Nanobody designs against the autoproteolytic subunit of DNA polymerase V

The target is the bacterial translesion error-prone DNA polymerase V autoproteolytic subunit.

Target sequence: MRVTYLGVSESAAFIAANSVRIPLYVDSVSAGFPSPAQDFVEKSLDLNEFCVAHPNATFYVRAQGDSMIEAGIHSGDVLVVDRSLTARHGDIVIACIHGEMTVKTLELKPNVLLRPKNKAYKAIHITEESELEIFGVVTGVVRKYERG

Starting nanobody, numbered sequentially rather than by an antibody scheme: EVQLVESGGGLVQPGGSLRLSCAASGFSFSSSLNIHWVRRAPGKGEELVARISGFAGFTYYADSVKGRFTISADISKNTAYLQMNSLRVEDTAVYYCARPRNPYSLSRSVERLDHWGQGTLVTVSS

In silico complex, binder last:
């Protein structure tokens, strides 16, 4: 899956300095099925606050292609990428390999590889001779549906 | 502020050994270990000699030093080492320890290196 750099969250957060809090409705509490005596807990949500834990270390990319569709990432999605996180086994990462920017699952055990989340694609095995760079960990996906 | 300080250079005869140290501050090896040794011989460009990467567990060595040099790190001392054995006259250079801006890079390009130490001179001469 290819990605296009859209910008840094720091710039976007600065431009939208005012918090935009919108009601988040919940149907249940942590105890399970809502009871007649329980009110739904309503709180407000700002998507920037929700999606961006580290504004100075977060950027956005646009996904292109279908190699991650089994992870719920589709072509045209905006990915939230946090470069302050230590990449761990199983993380979805933005990486450059063989000169190409890509989105894949990072596996570190038993071997190092970049695994697509689509069975039609093969994993990229990483060796000590590989030219791999990891630019950040994908922490969120935003998909906007167009009308009409 | 990221700082890297090299030590351990000196004069050694061919066939001898030296151990270079790279003491790091401003970041912790426990969270982001990626240290390169680069050398600059007189009248020559920069050569990546070795790299140790914590996130992938890989080491890299240039063909010119494979089997003779060993890179390692002591996480508790925040210090990387380059053990240089069977030294040759052509190993004479200023040796730099360096860190890429992206600590999760396996790139072998010296242009990716952002933080450099002051260098330590290694002279191999009879």
């Amino acid at each position: 899956m290819r990605v296009t750099y859209l910008g840094v969250s720091e710039s976007a957060a600065f431009i939208a300095a005012n918090s935009v809090r919108i009601p988040l409705y919940v149907d249940s509490v942590s105890a399970g099925f809502p009871s007649p005596a329980q009110d739904f807990v309503e709180k407000s949500l700002d998507l920037n606050e929700f999606c961006v834990a580290h504004p100075n270390a977060t950027f956005y990319v646009r996904a292109q292609g279908d190699s991650m569709i089994e992870a719920g990432i589709h072509s045209g999605d905006v990915l939230v990428v946090d470069r302050s996180l230590t990449a761990r086994h199983g993380d979805i990462v933005i990486a450059c390999i063989h000169g190409e920017m890509t989105v894949k699952t990072l596996e570190l055990k038993p071997n190092v590889l970049l695994r697509p989340k689509n069975k039609a694609y093969k994993a990229i095995h990483i060796t000590e001779e590989s030219e791999l760079e990891i630019f950040g960990v994908v922490t969120g996906v935003v998909r906007k549906y167009e009308r009409g | 502020e990221v700082q890297l300080v090299e030590s351990g250079g000196g004069l050694v005869q061919p066939g001898g050994s030296l151990r270079l140290s790279c003491a790091a501050s401003g970041f912790s090896f426990s969270s982001s270990l990626n240290i390169h040794w680069v050398r600059r011989a007189p009248g020559k460009g920069e050569e990546l000699v070795a790299r140790i990467s914590g996130f992938a567990g890989f080491t890299y060595y240039a063909d010119s030093v494979k089997g003779r040099f060993t890179i390692s790190a002591d996480i508790s001392k925040n210090t990387a080492y380059l053990q240089m054995n069977s030294l040759r006259v052509e190993d004479t250079a200023v040796y730099y320890c360096a860190r890429p801006r992206n600590p999760y890079s396996l790139s072998r390009s010296v242009e990716r290196l952002d933080h450099w130490g002051q260098g330590t001179l290694v002279t191999v001469s009879s």

All structures here are predicted, and the binding outcomes are computed from them rather than measured.

1. G54T/F55Y, in CDR2, is predicted to be strongly deleterious relative to the starting nanobody, which remains the parent, the best design so far. In the parent, G54 makes no consistent contact, while the F55 ring rests against target L132 and I134, both hydrophobic strand residues. The new design cannot be placed reliably on the target, and either replacement could be responsible.

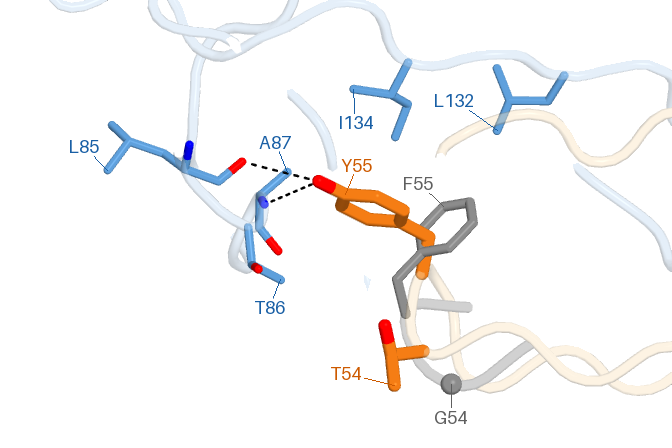
G54T/F55Y near target T86, L132 and I134, with old side chains in gray, new ones in orange and target residues in blue. In every panel, a dashed line is a polar contact in that particular model; some don't hold up in repeat predictions, and the text doesn't count them.

2. N102K/S105A, in CDR3, is expected to hurt badly. The parent's N102 hydrogen-bonds to the backbone of target I134, and its S105 touches and hydrogen-bonds to target E133. Lysine lacks the short amide and alanine the hydroxyl, so both bonds may suffer, but no dependable complex emerges to confirm this.

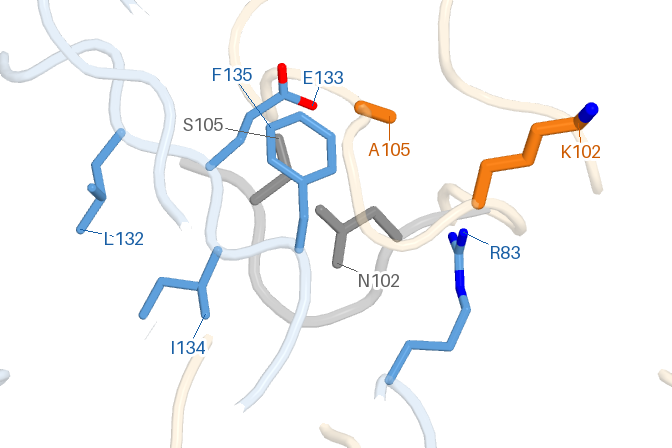
N102K/S105A laid onto the parent's pose, beside target L132, E133 and I134.

3. F55Y/R112N is predicted to be highly deleterious. It adds a hydroxyl to the CDR2 ring lying on target L132 and I134, and removes the CDR3 arginine that forms a salt bridge with target E133. The binding mode becomes uncertain, and the two effects cannot be separated here.

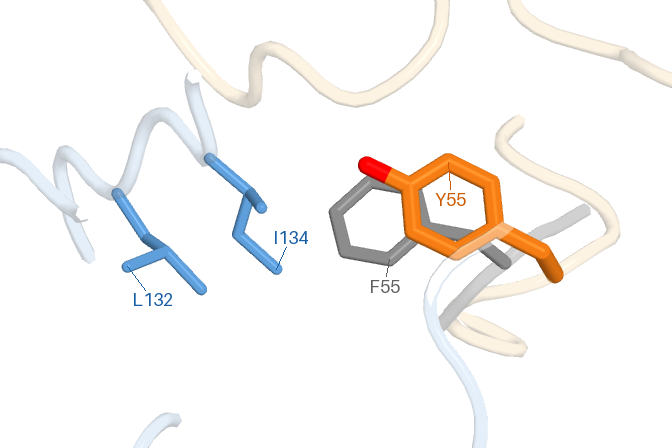
F55Y laid onto the parent's pose, next to target L132 and I134.

4. F55Y alone is expected to hurt severely, and again leaves no credible pose. Tyrosine differs from phenylalanine only by a hydroxyl, which may be too bulky or too polar to bury against target L132 and I134. This replacement could account for designs 1 and 3, so they say little about G54T or R112N.

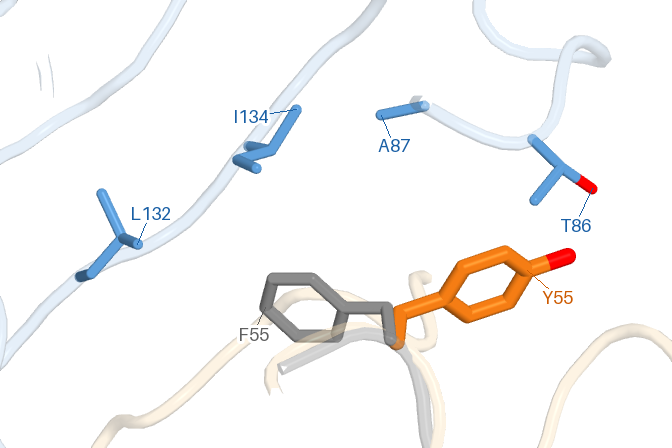
F55Y superimposed on the parent's pose, with target T86, A87, L132 and I134.

5. F55V is predicted to be strongly deleterious, with the nanobody's placement unresolved. Valine is nonpolar but short and branched, and probably cannot cover target L132 and I134 as the ring does. Together with F55Y, this suggests that the position needs both reach and a nonpolar tip.

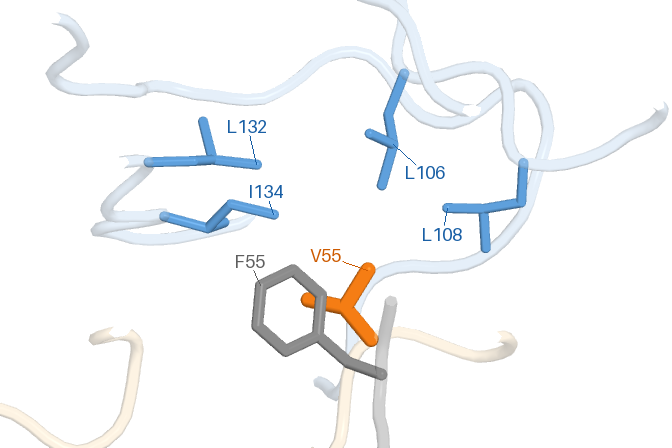
F55V among target L106, L108, L132 and I134.

6. F58L, in CDR2, is predicted to be neutral, and the parent is retained. Phenylalanine lies against target V112, I126, T127 and E128, whereas leucine reaches only V112. The salt bridge from framework K66 to target E129 also disappears, as do the nanobody's S105 hydrogen bond and S107 packing with target E133. These contacts appear dispensable in this setting.

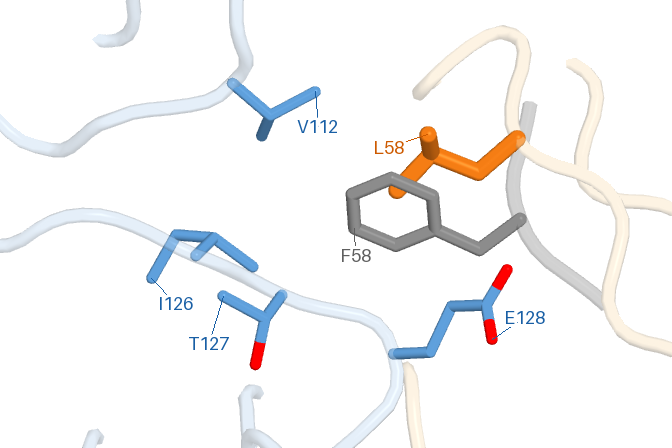
F58L with target V112, I126, T127 and E128.

7. S105I/S109N, in CDR3, is expected to help, and this design becomes the parent. I105 gives up serine's hydrogen bond but still leans on target E133, while position 109 has no consistent contact before or after. Nanobody R51 gains a hydrogen bond to the backbone of target E128, and N102 gains one to target E133. In exchange, the nanobody loses the bonds from Y104 to target T86 and from R108 to the target E129 backbone, plus S107's packing. The benefit may lie in this rearrangement, but neither replacement can be credited alone.

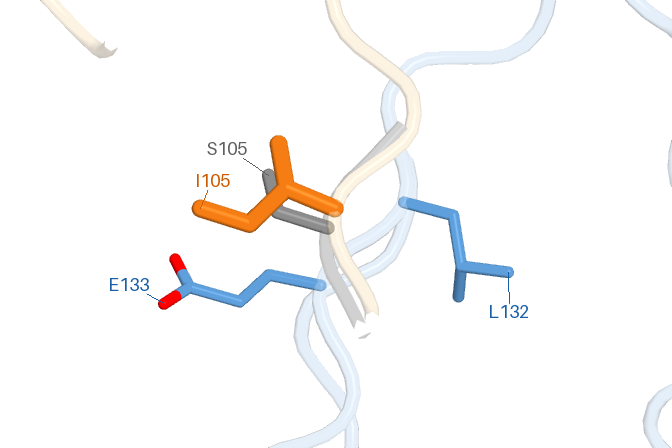
S105I beside target L132 and E133.

8. F58L/I105T is predicted to be beneficial, and both replacements are carried forward. L58 keeps only target T127 of the ring's former neighbors, and T105 just grazes target L132 and E133. However, nanobody N102 now packs against E133, and Y104 recovers its hydrogen bond to target T86. The smaller side chains may let the loops settle more comfortably, although their separate roles are untested on this parent.

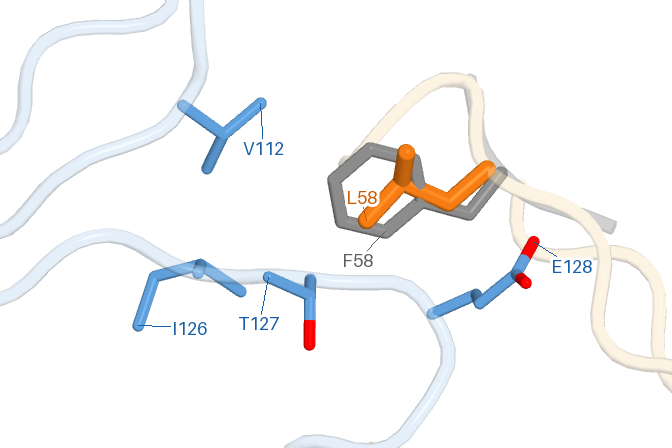
F58L alongside target V112 and I126 to E128.

9. Y104I/R108S, in CDR3, is expected to hurt greatly. In the parent, Y104 lies against target T86 and I134, hydrogen-bonds to T86 and pairs backbone to backbone with I134. The backbone of nanobody R108 bonds to target E131. Isoleucine has neither ring nor hydroxyl, and serine lacks arginine's length and charge. Either loss could explain why no reliable complex is predicted.

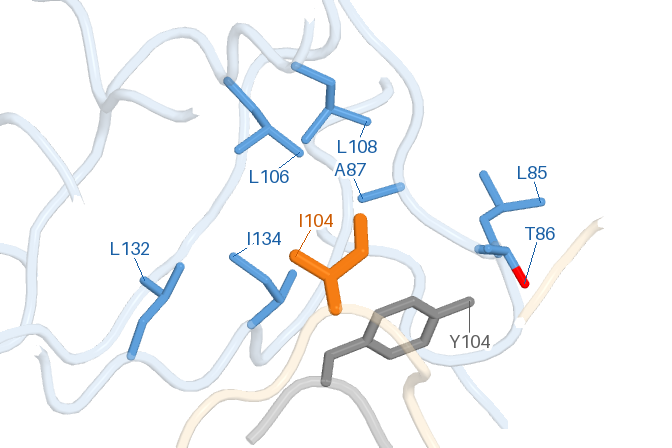
Y104I with target T86, A87, L132 and I134 among its neighbors.

10. S107N/R108N is predicted to be deleterious. Both original CDR3 residues hydrogen-bond to target E131, and neither asparagine preserves that bond. N107 only brushes E131, N108 skims target E128 and E129, and nanobody L58 loses contact with target T127. The neutral amides seem to hold this acidic stretch less well.

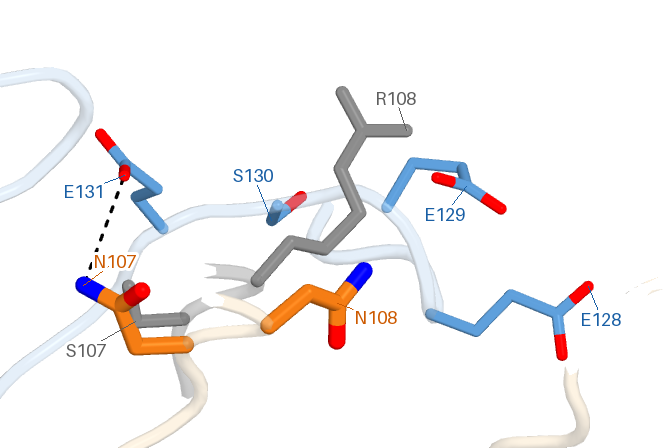
S107N/R108N along target E128, E129, S130 and E131.

11. T105Y/R112H, in CDR3, is expected to hurt severely, leaving the pose in doubt. A large ring replaces a threonine that lightly touches target L132 and E133, and a shorter, mostly uncharged histidine replaces the arginine salt-bridged to E133. Crowding and loss of charge pairing are both plausible causes.

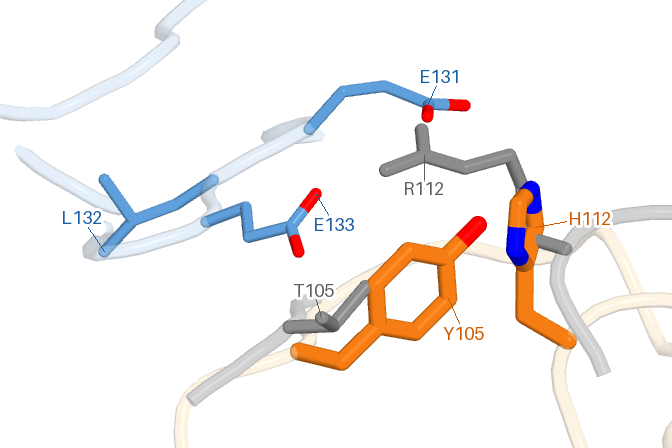
T105Y/R112H near target E131, L132 and E133.

12. R108S by itself is predicted to be highly deleterious, enough to account for design 9 without implicating Y104I. No trustworthy pose remains. The parent's R108 bonds to target E131 through its backbone, which serine also has, so that contact does not explain the result. Arginine's positive charge may matter near the target's run of glutamates, or its side chain may support the shape of CDR3.

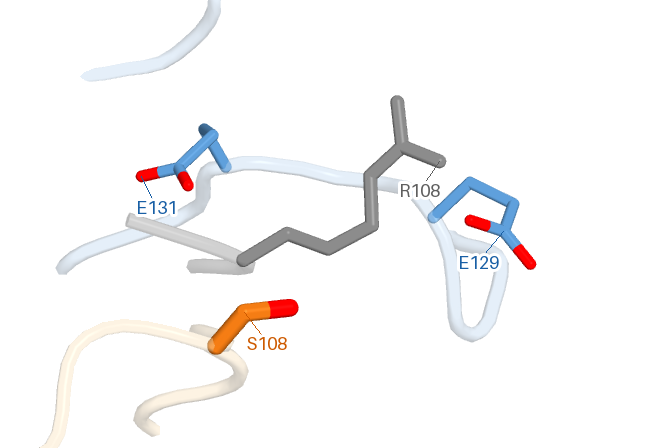
R108S beside target E129 and E131.

13. N109H, in CDR3, is expected to hurt. Asparagine and histidine both make only glancing contact with target E131, so the contacts offer no explanation.

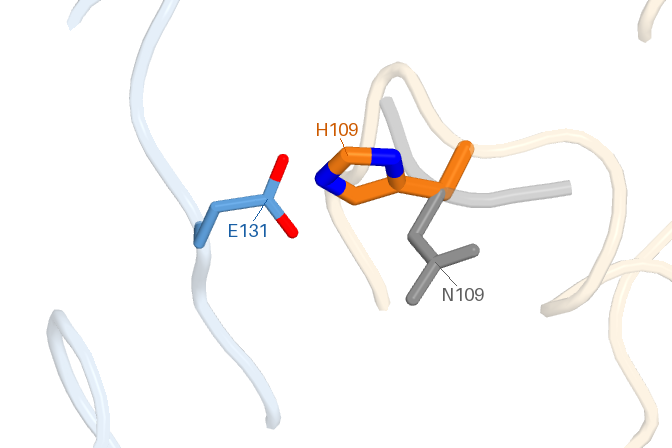
N109H next to target E131.

14. A56F, in CDR2, is predicted to be strongly beneficial and gives the new parent. Alanine scarcely reaches target V112, whereas phenylalanine packs against target V112, L132 and I134. The neighboring nanobody F55 leaves L132 and I134 for target T86, A87 and L106. The two rings now cover a wider, largely hydrophobic surface, which probably explains the gain.

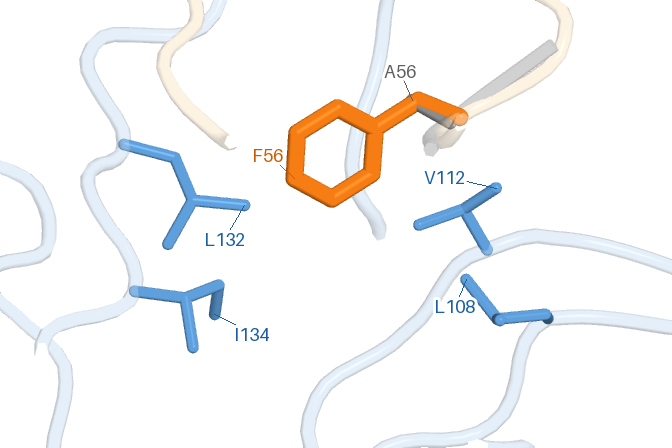
A56F among target L108, V112, L132 and I134.

15. S107R, in CDR3, is predicted to be deleterious. Arginine forms a salt bridge with target E133 but gives up serine's hydrogen bond to target E131. The nanobody also loses the R108 backbone bond to E131, the Y60 contact with target E128 and the N102 packing against E133. The added charge pair apparently does not repay the disturbance from a much longer side chain.

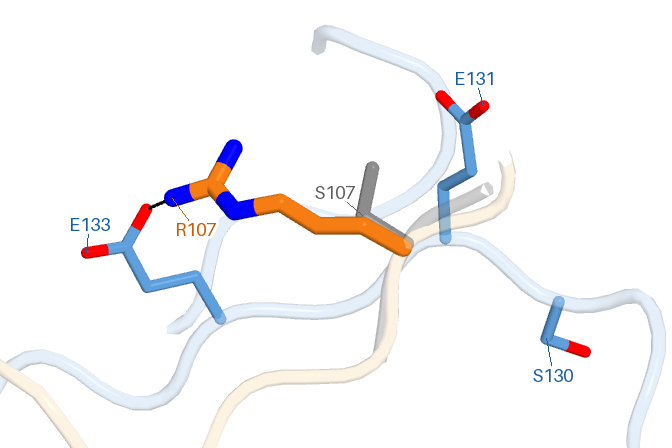
S107R with target S130, E131 and E133.

16. R108Y is expected to hurt badly. Tyrosine still lies against target E129 and also contacts target E131, but the backbone hydrogen bond to E131 is gone, and nanobody L58 parts from target T127. As with serine and asparagine, the replacement is uncharged, and bulk alone seems no substitute for a flexible, positive side chain.

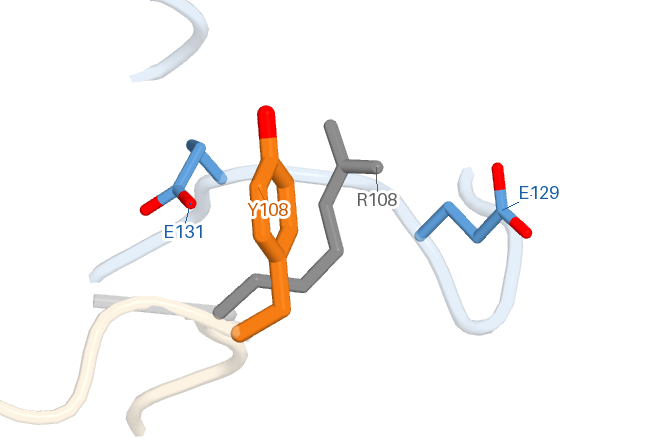
R108Y near target E129 and E131.

The best design overall is design 14, which carries A56F/F58L/S105T/S109N. It is predicted to be far better than the starting nanobody, with a confidently modelled interface.

Final sequence: EVQLVESGGGLVQPGGSLRLSCAASGFSFSSSLNIHWVRRAPGKGEELVARISGFFGLTYYADSVKGRFTISADISKNTAYLQMNSLRVEDTAVYYCARPRNPYTLSRNVERLDHWGQGTLVTVSS

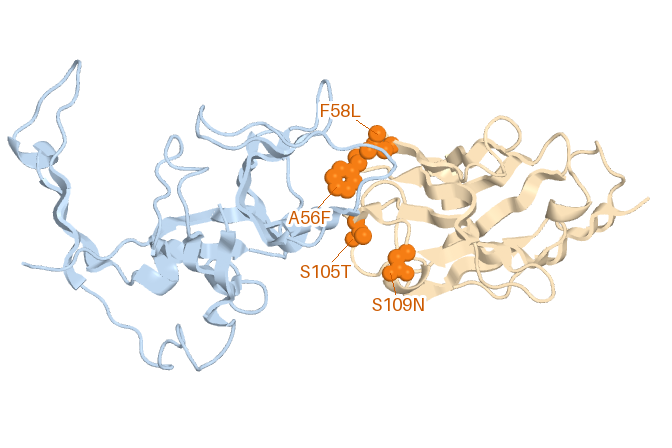
The final complex, with the target in pale blue, the nanobody in pale orange and side chains that differ from the start as orange spheres.

The predictions favor a binder that covers the target's hydrophobic patch with CDR2. Phenylalanine suits both nanobody positions 55 and 56, with F56 on target V112, L132 and I134, and F55 on target T86, A87, L106 and L108. Position 58 accepts leucine or phenylalanine, while nanobody R51 and Y60 add contacts around target E128.

They also favor a CDR3 that follows the target strand from E131 to I134. Nanobody Y104 and L106 pair their backbones with target I134 and L132 and pack against them. Small polar side chains at 102 and 107 hydrogen-bond to the strand's glutamates, arginine at 108 lies against target E129, and arginine at 112 pairs with target E133. Among these, only S107 and R108 are supported by single replacements.

The replacements to avoid, according to the predictions, are tyrosine or valine at 55 (tested before F56 is present), arginine at 107, uncharged substitutes for R108 and histidine at 109. Positive charge appears useful against this acidic surface only where it leaves the existing hydrogen bonds intact.